Substitutions in a minibinder against a Streptomyces acyl carrier protein

The target is a Streptomyces acyl carrier protein, from a family that holds growing acyl chains during fatty acid and polyketide synthesis. The modelled site spans helices and adjoining loops.

Target sequence: MNQLTYTDLKALILACRSDLEELFESGDLSDTTFDEIDFDSLSRTELAEKINDSSGKEIPDDIVFEAATPRVLLEKVNAYLTGT

Starting 70-residue binder: MRMRVKARLVELVGIRKEVAEGDKELRKALVRAIDAYRAARSEEELIAIYRRLEPIEKILEAMKAEKENQ

Co-folded model of the target and the binder:
Amino acid sequence: MNQLTYTDLKALILACRSDLEELFESGDLSDTTFDEIDFDSLSRTELAEKINDSSGKEIPDDIVFEAATPRVLLEKVNAYLTGT
Amino acid sequence: MRMRVKARLVELVGIRKEVAEGDKELRKALVRAIDAYRAARSEEELIAIYRRLEPIEKILEAMKAEKENQ
């Protein structure tokens, strides 16, 4: 299993919240918290499903719900995928 | 009606995470409802979504009750 890239994760986030497209174009959001962009529990649930569909694995929900930023989320997802 | 559907979805997502973490089919069902909620443009669509949440709610409430008895 290959790793997700930041570009992959960005696309999945935008699939949940297309309104964020301009914000992602204006800068790097890797260290912006999901709380700062109003990424709520519904969006996190959607994102978890999209990550699982994209990776072909069942990533533990805790990874997606507890990651504060896209950088942390990407790191933890990739750690799970490579440690399987 | 929109706020009622959202509030119910938030509640059910929380219950699923609490008592049915790892239940992939319930997550998928909730995601489909979330997608419909985001796409809904009319009160009729929102009412239909609210009704579709009833079977999911019954399942999650039953699982919550079972976990509390164990």

The site includes target residues D40, S41, L42, S43, T45, E46, E49, D53, E58, D61 and F65. All structures, and all gains, losses and unchanged outcomes, are computed rather than measured. Each mutant is made from and compared with the current lead, initially the starting binder.

K24E/K28E reverses two charges on binder helix 2, where K24 rests against target E58 and K28 forms salt bridges with target E49 and D53. The pair is predicted to destabilize the complex greatly. No reliable pose emerges, probably because the new carboxylates face acidic partners.

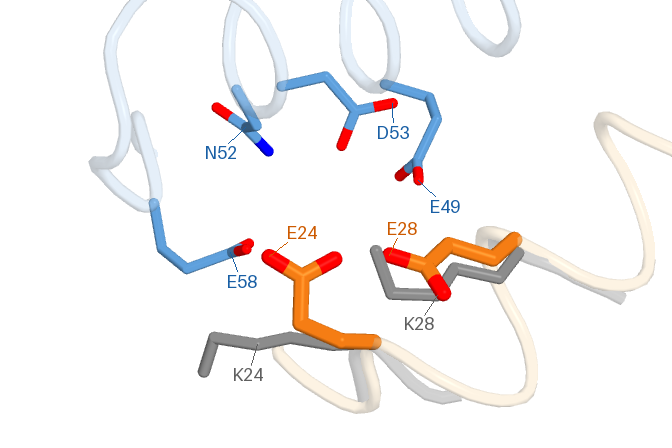
K24E/K28E is overlaid on the earlier pose near target E49, D53 and E58, with old side chains gray, new ones orange and target residues blue. These views use one predicted model apiece and draw its polar contacts as dashes; a bond that most other predictions lack is treated as absent in the text.

R16I/K24L replaces the helix 1 arginine paired with target D61 and the lysine beside target E58. Destabilization is predicted, and the binder's placement becomes uncertain. Neither aliphatic side chain can hydrogen bond to a carboxylate, which may explain the loss.

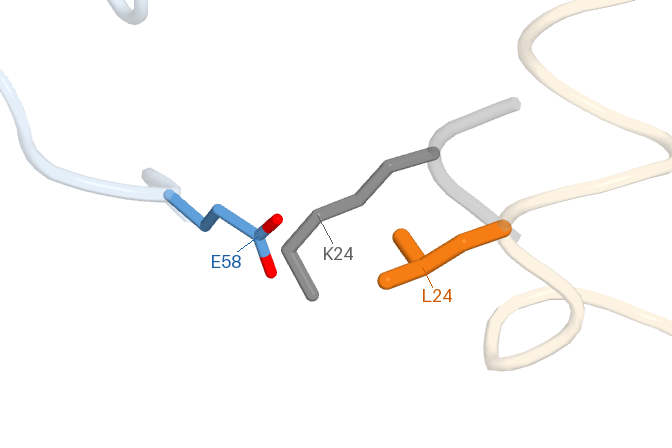
K24L is shown beside target E58.

In K6R/V31N, the original lysine grazes target D40 and L42, while the valine sits against target T45, E46 and E49. The predicted complex is far less stable and has no dependable pose. Asparagine may suit the valine's packed position poorly, though its effect is not isolated.

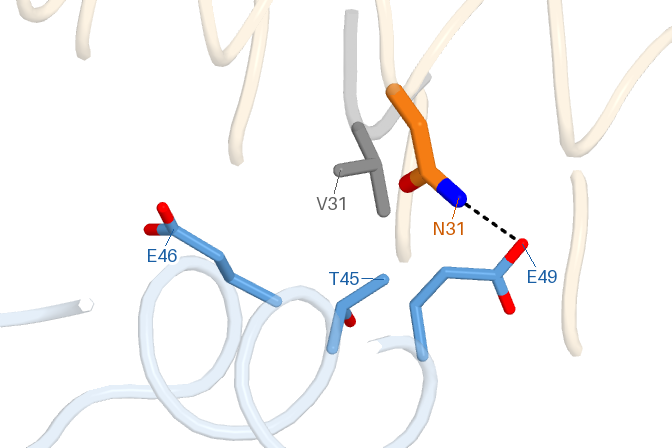
V31N is shown with target T45, E46 and E49.

V13T/K24R alters a helix 1 valine touching target S41 and L42, along with the lysine at target E58. Predicted stability is essentially unchanged, and the mutant is not kept. Binder T13 hydrogen bonds to target S41 and the L42 backbone, and binder R24 pairs with target E58. Contacts lost by binder K28 and V31 may offset these gains.

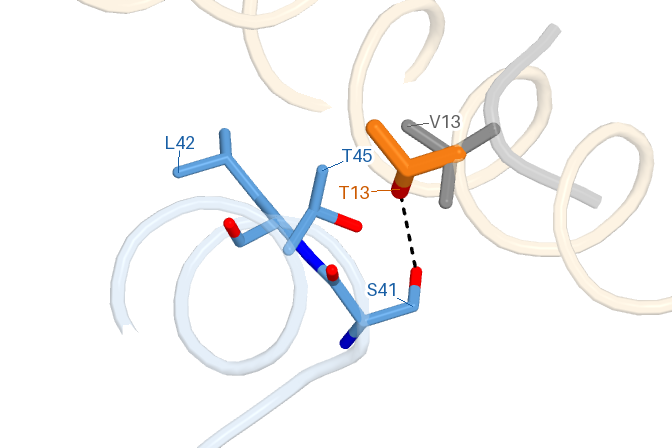
V13T is shown with target S41, L42 and T45.

V13H/K28R changes the same valine and the lysine bridging target E49 and D53. It is predicted to destabilize the complex severely, leaving the pose unresolved. Since arginine preserves the charge, the bulk of histidine is the likelier cause.

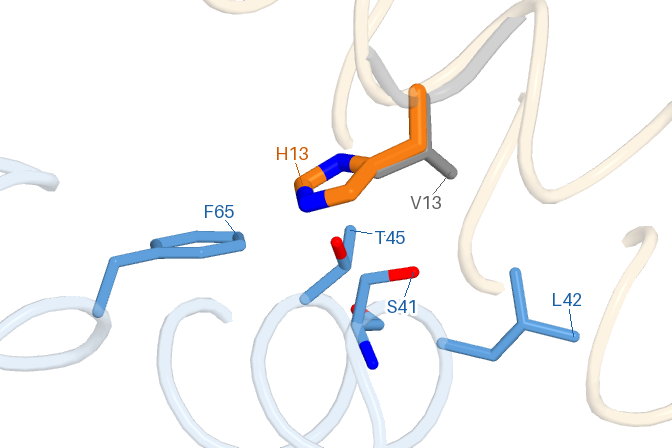
V13H is overlaid on the earlier pose near target S41, L42, T45 and F65.

R38V replaces a helix 2 arginine that hydrogen bonds to target S43 and forms a salt bridge with target E46. A large loss of stability is predicted, with no reliable placement. Valine can make neither polar interaction, suggesting that they anchor this end of the interface.

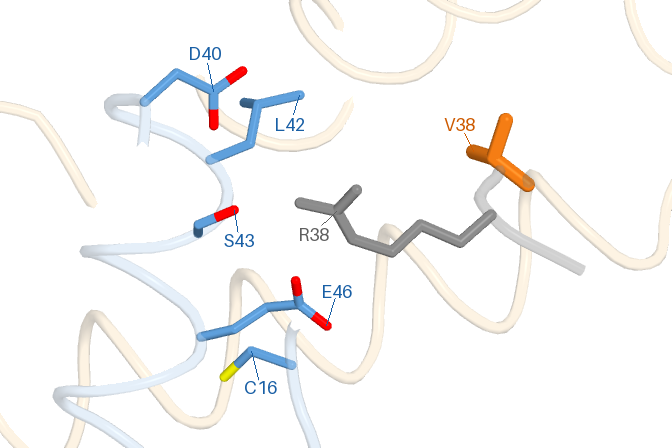
R38V is overlaid on the earlier pose near target L42, S43 and E46.

K17L/D23N/D35Q removes three binder charges. K17 pairs with target D62 and touches target F65, loop residue D23 has no consistent partner, and D35 lies near the like charge of target E46. The mutant is predicted to stabilize the complex and becomes the current lead. Binder L17 lies against target D61 and F65, while binder Q35 only brushes target E46 and K50. Better nonpolar packing and reduced repulsion could both contribute.

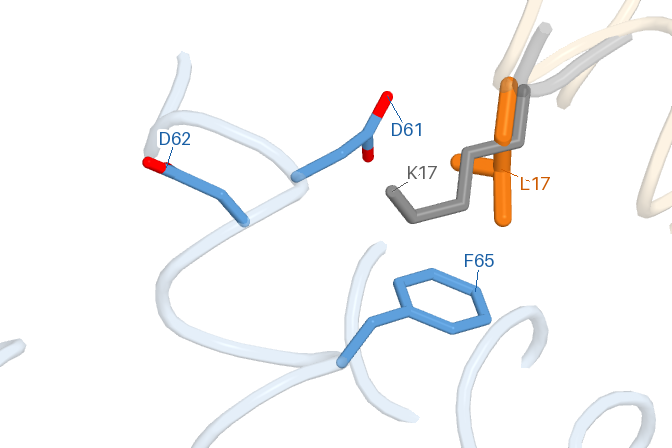
K17L is shown with target D61, D62 and F65.

L17I/G22A/I34R changes that leucine, a loop glycine grazing target D61, and a helix 2 isoleucine seated against target L42, T45 and E46. Strong destabilization is predicted, and no clear pose remains. Arginine may fit the isoleucine's space badly, although altered branching or a stiffer loop could also matter.

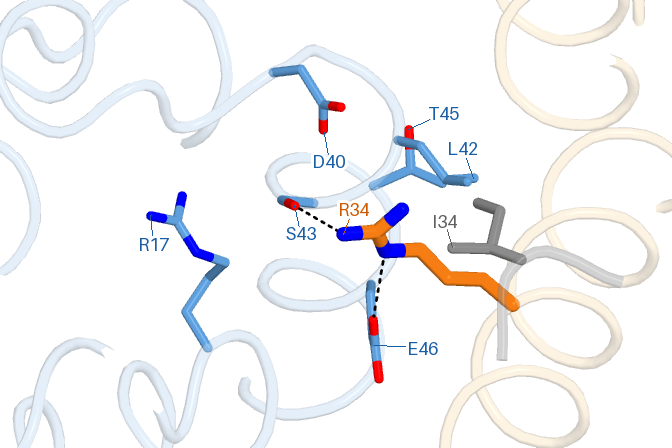
I34R is shown with target L42, T45 and E46.

V13H alone replaces a valine that now touches target F65. It is predicted to destabilize the complex greatly, again without a trustworthy pose. Histidine is thus sufficient for the loss in this lead, plausibly by crowding a space suited to valine or threonine.

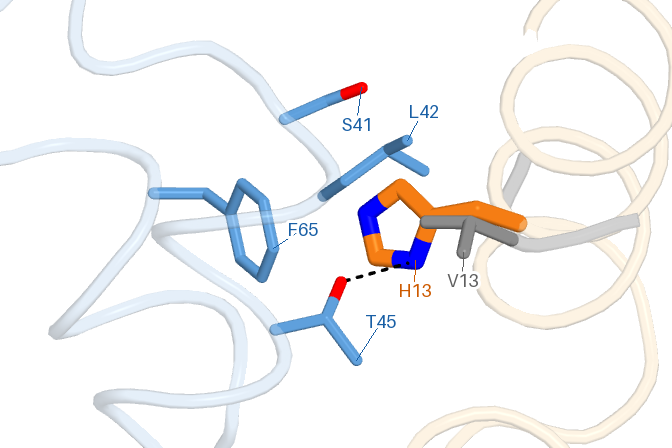
V13H is shown with target S41, L42, T45 and F65.

E21S replaces a loop glutamate close to target D61 and D62. The substitution is predicted to stabilize the complex and is carried forward. Serine hydrogen bonds to target D61, apparently exchanging charge repulsion for a favorable polar contact.

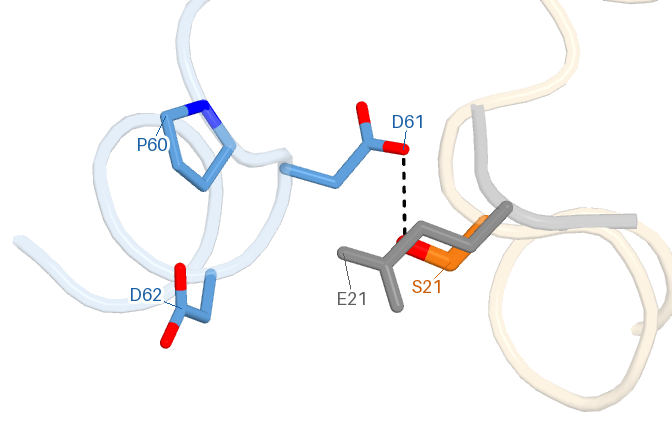
E21S is shown with target P60, D61 and D62.

L9I/L17K alters two helix 1 leucines, the first against target L42 and the second against target D61 and F65. Predicted stability falls sharply. Binder I9 still meets target L42, and binder K17 touches target F65 without recovering its earlier salt bridge. An unpaired charge beside the ring may be costly, but the contacts do not fully explain so large a loss.

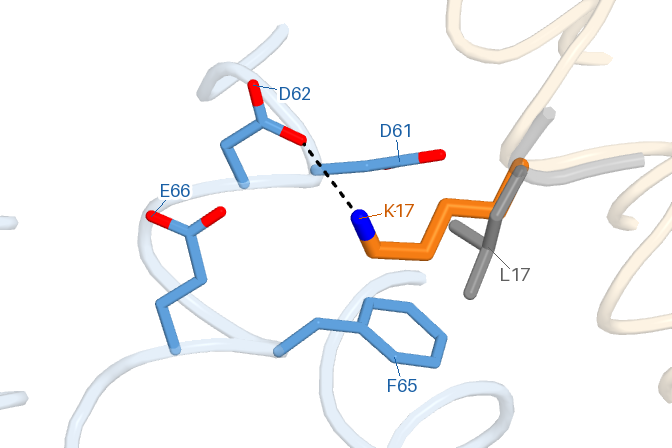
L17K is shown with target D61, D62, F65 and E66.

L9I/V13K/R16D changes residues that contact target L42, F65 and D61, respectively. The modelled complex is much less stable, with its geometry in doubt. Lysine may crowd binder position 13, and aspartate probably repels its target neighbor D61.

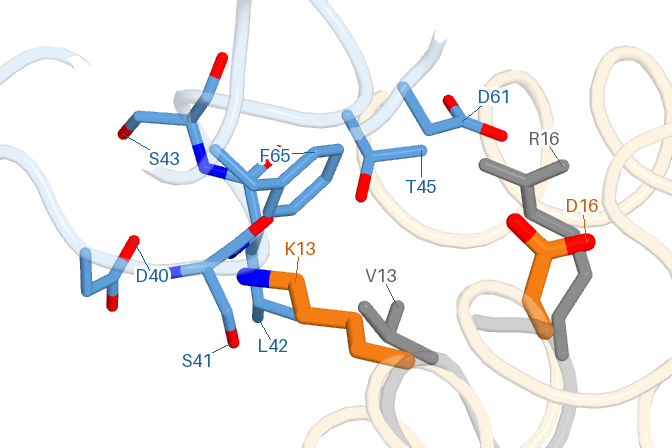
V13K and R16D are overlaid on the earlier pose near target L42, D61 and F65.

R16Y/A33S replaces the arginine paired with target D61 and a helix 2 alanine lacking regular target contact. The pair is predicted to stabilize the complex and joins the current lead. Binder Y16 both hydrogen bonds to and lies against target D61, while binder S33 finds no steady partner. Tyrosine's combination of polarity and packing is the likelier source of the gain, though it is not tested alone.

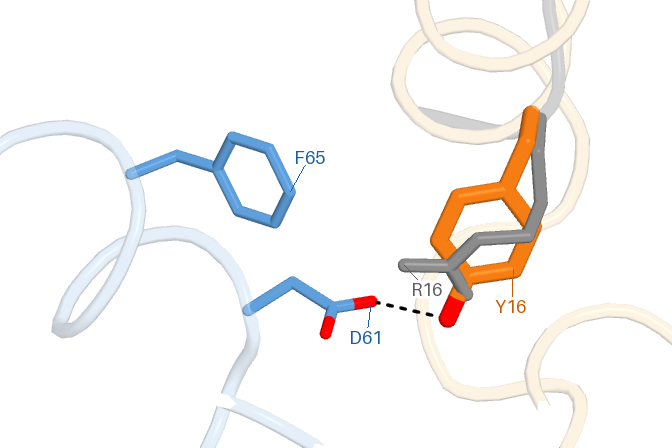
R16Y is shown with target D61 and F65.

R27E reverses a helix 2 charge that bridges target E49 and E58. It is predicted to destabilize the complex strongly. The glutamate hydrogen bonds to target N52 but loses both salt bridges and sits near target D61, which also loses its bond to the binder G22 backbone. This acidic cluster appears to need a positive partner.

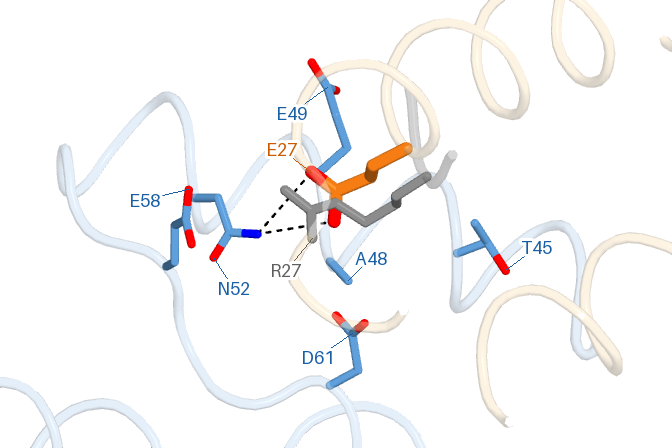
R27E is shown with target E49, N52, E58 and D61.

Y16H/G22Y/R38Y changes two residues hydrogen bonded to target D61, the glycine through its backbone, and the arginine engaging target S43 and E46. A large destabilization is predicted. Binder H16 scarcely reaches target D61, and the new tyrosines at 22 and 38 rest on target E58 and L42. Binder S21 also loses its hydrogen bond, so the added packing seems unable to replace the polar network.

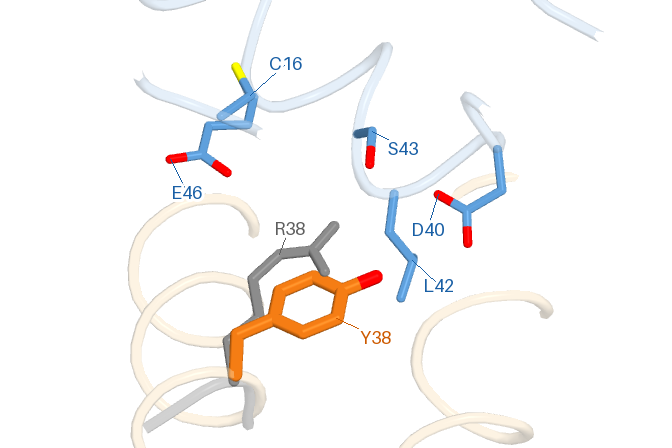
R38Y is shown with target L42, S43 and E46.

K24R/I59V alters the lysine now salt-bridged to target E58 and a helix 3 isoleucine with no persistent target contact. The predicted effect is neutral, and the current lead stands. Binder R24 touches target E58 without the salt bridge, suggesting that either basic residue serves here.

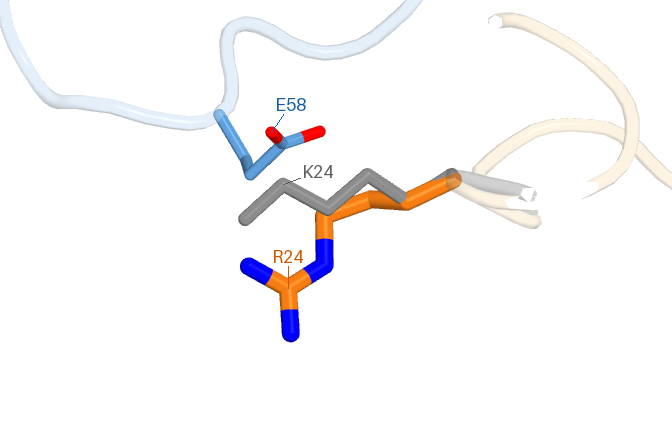
K24R is shown beside target E58.

The best design carries R16Y/K17L/E21S/D23N/A33S/D35Q. It is predicted to form a far more stable complex than the starting binder, with a confidently modelled interface.

Final sequence: MRMRVKARLVELVGIYLEVASGNKELRKALVRSIQAYRAARSEEELIAIYRRLEPIEKILEAMKAEKENQ

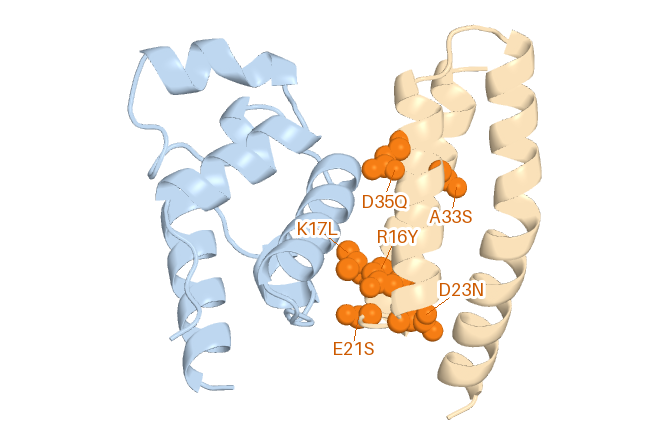
The final complex is shown with the target pale blue, the binder pale orange and side chains that differ from the start as orange spheres.

The predictions favor a binder that combines compact nonpolar packing with basic or neutral polar partners for the target's carboxylates. Binder L9, V10 and I34 cover target L42, binder V13 and L17 meet target F65, and binder V31 rests on target T45 and E49. The best-supported charges are binder R27, between target E49 and E58, and binder R38, at target S43 and E46, with binder K6, K24 and K28 adding salt bridges. Around target D61, the favored partners are neutral hydrogen bond donors: binder Y16, S21 and the G22 backbone. The predictions disfavor acidic side chains facing this site, bulky residues at binder position 13, and nonpolar or aromatic replacements for binder R38.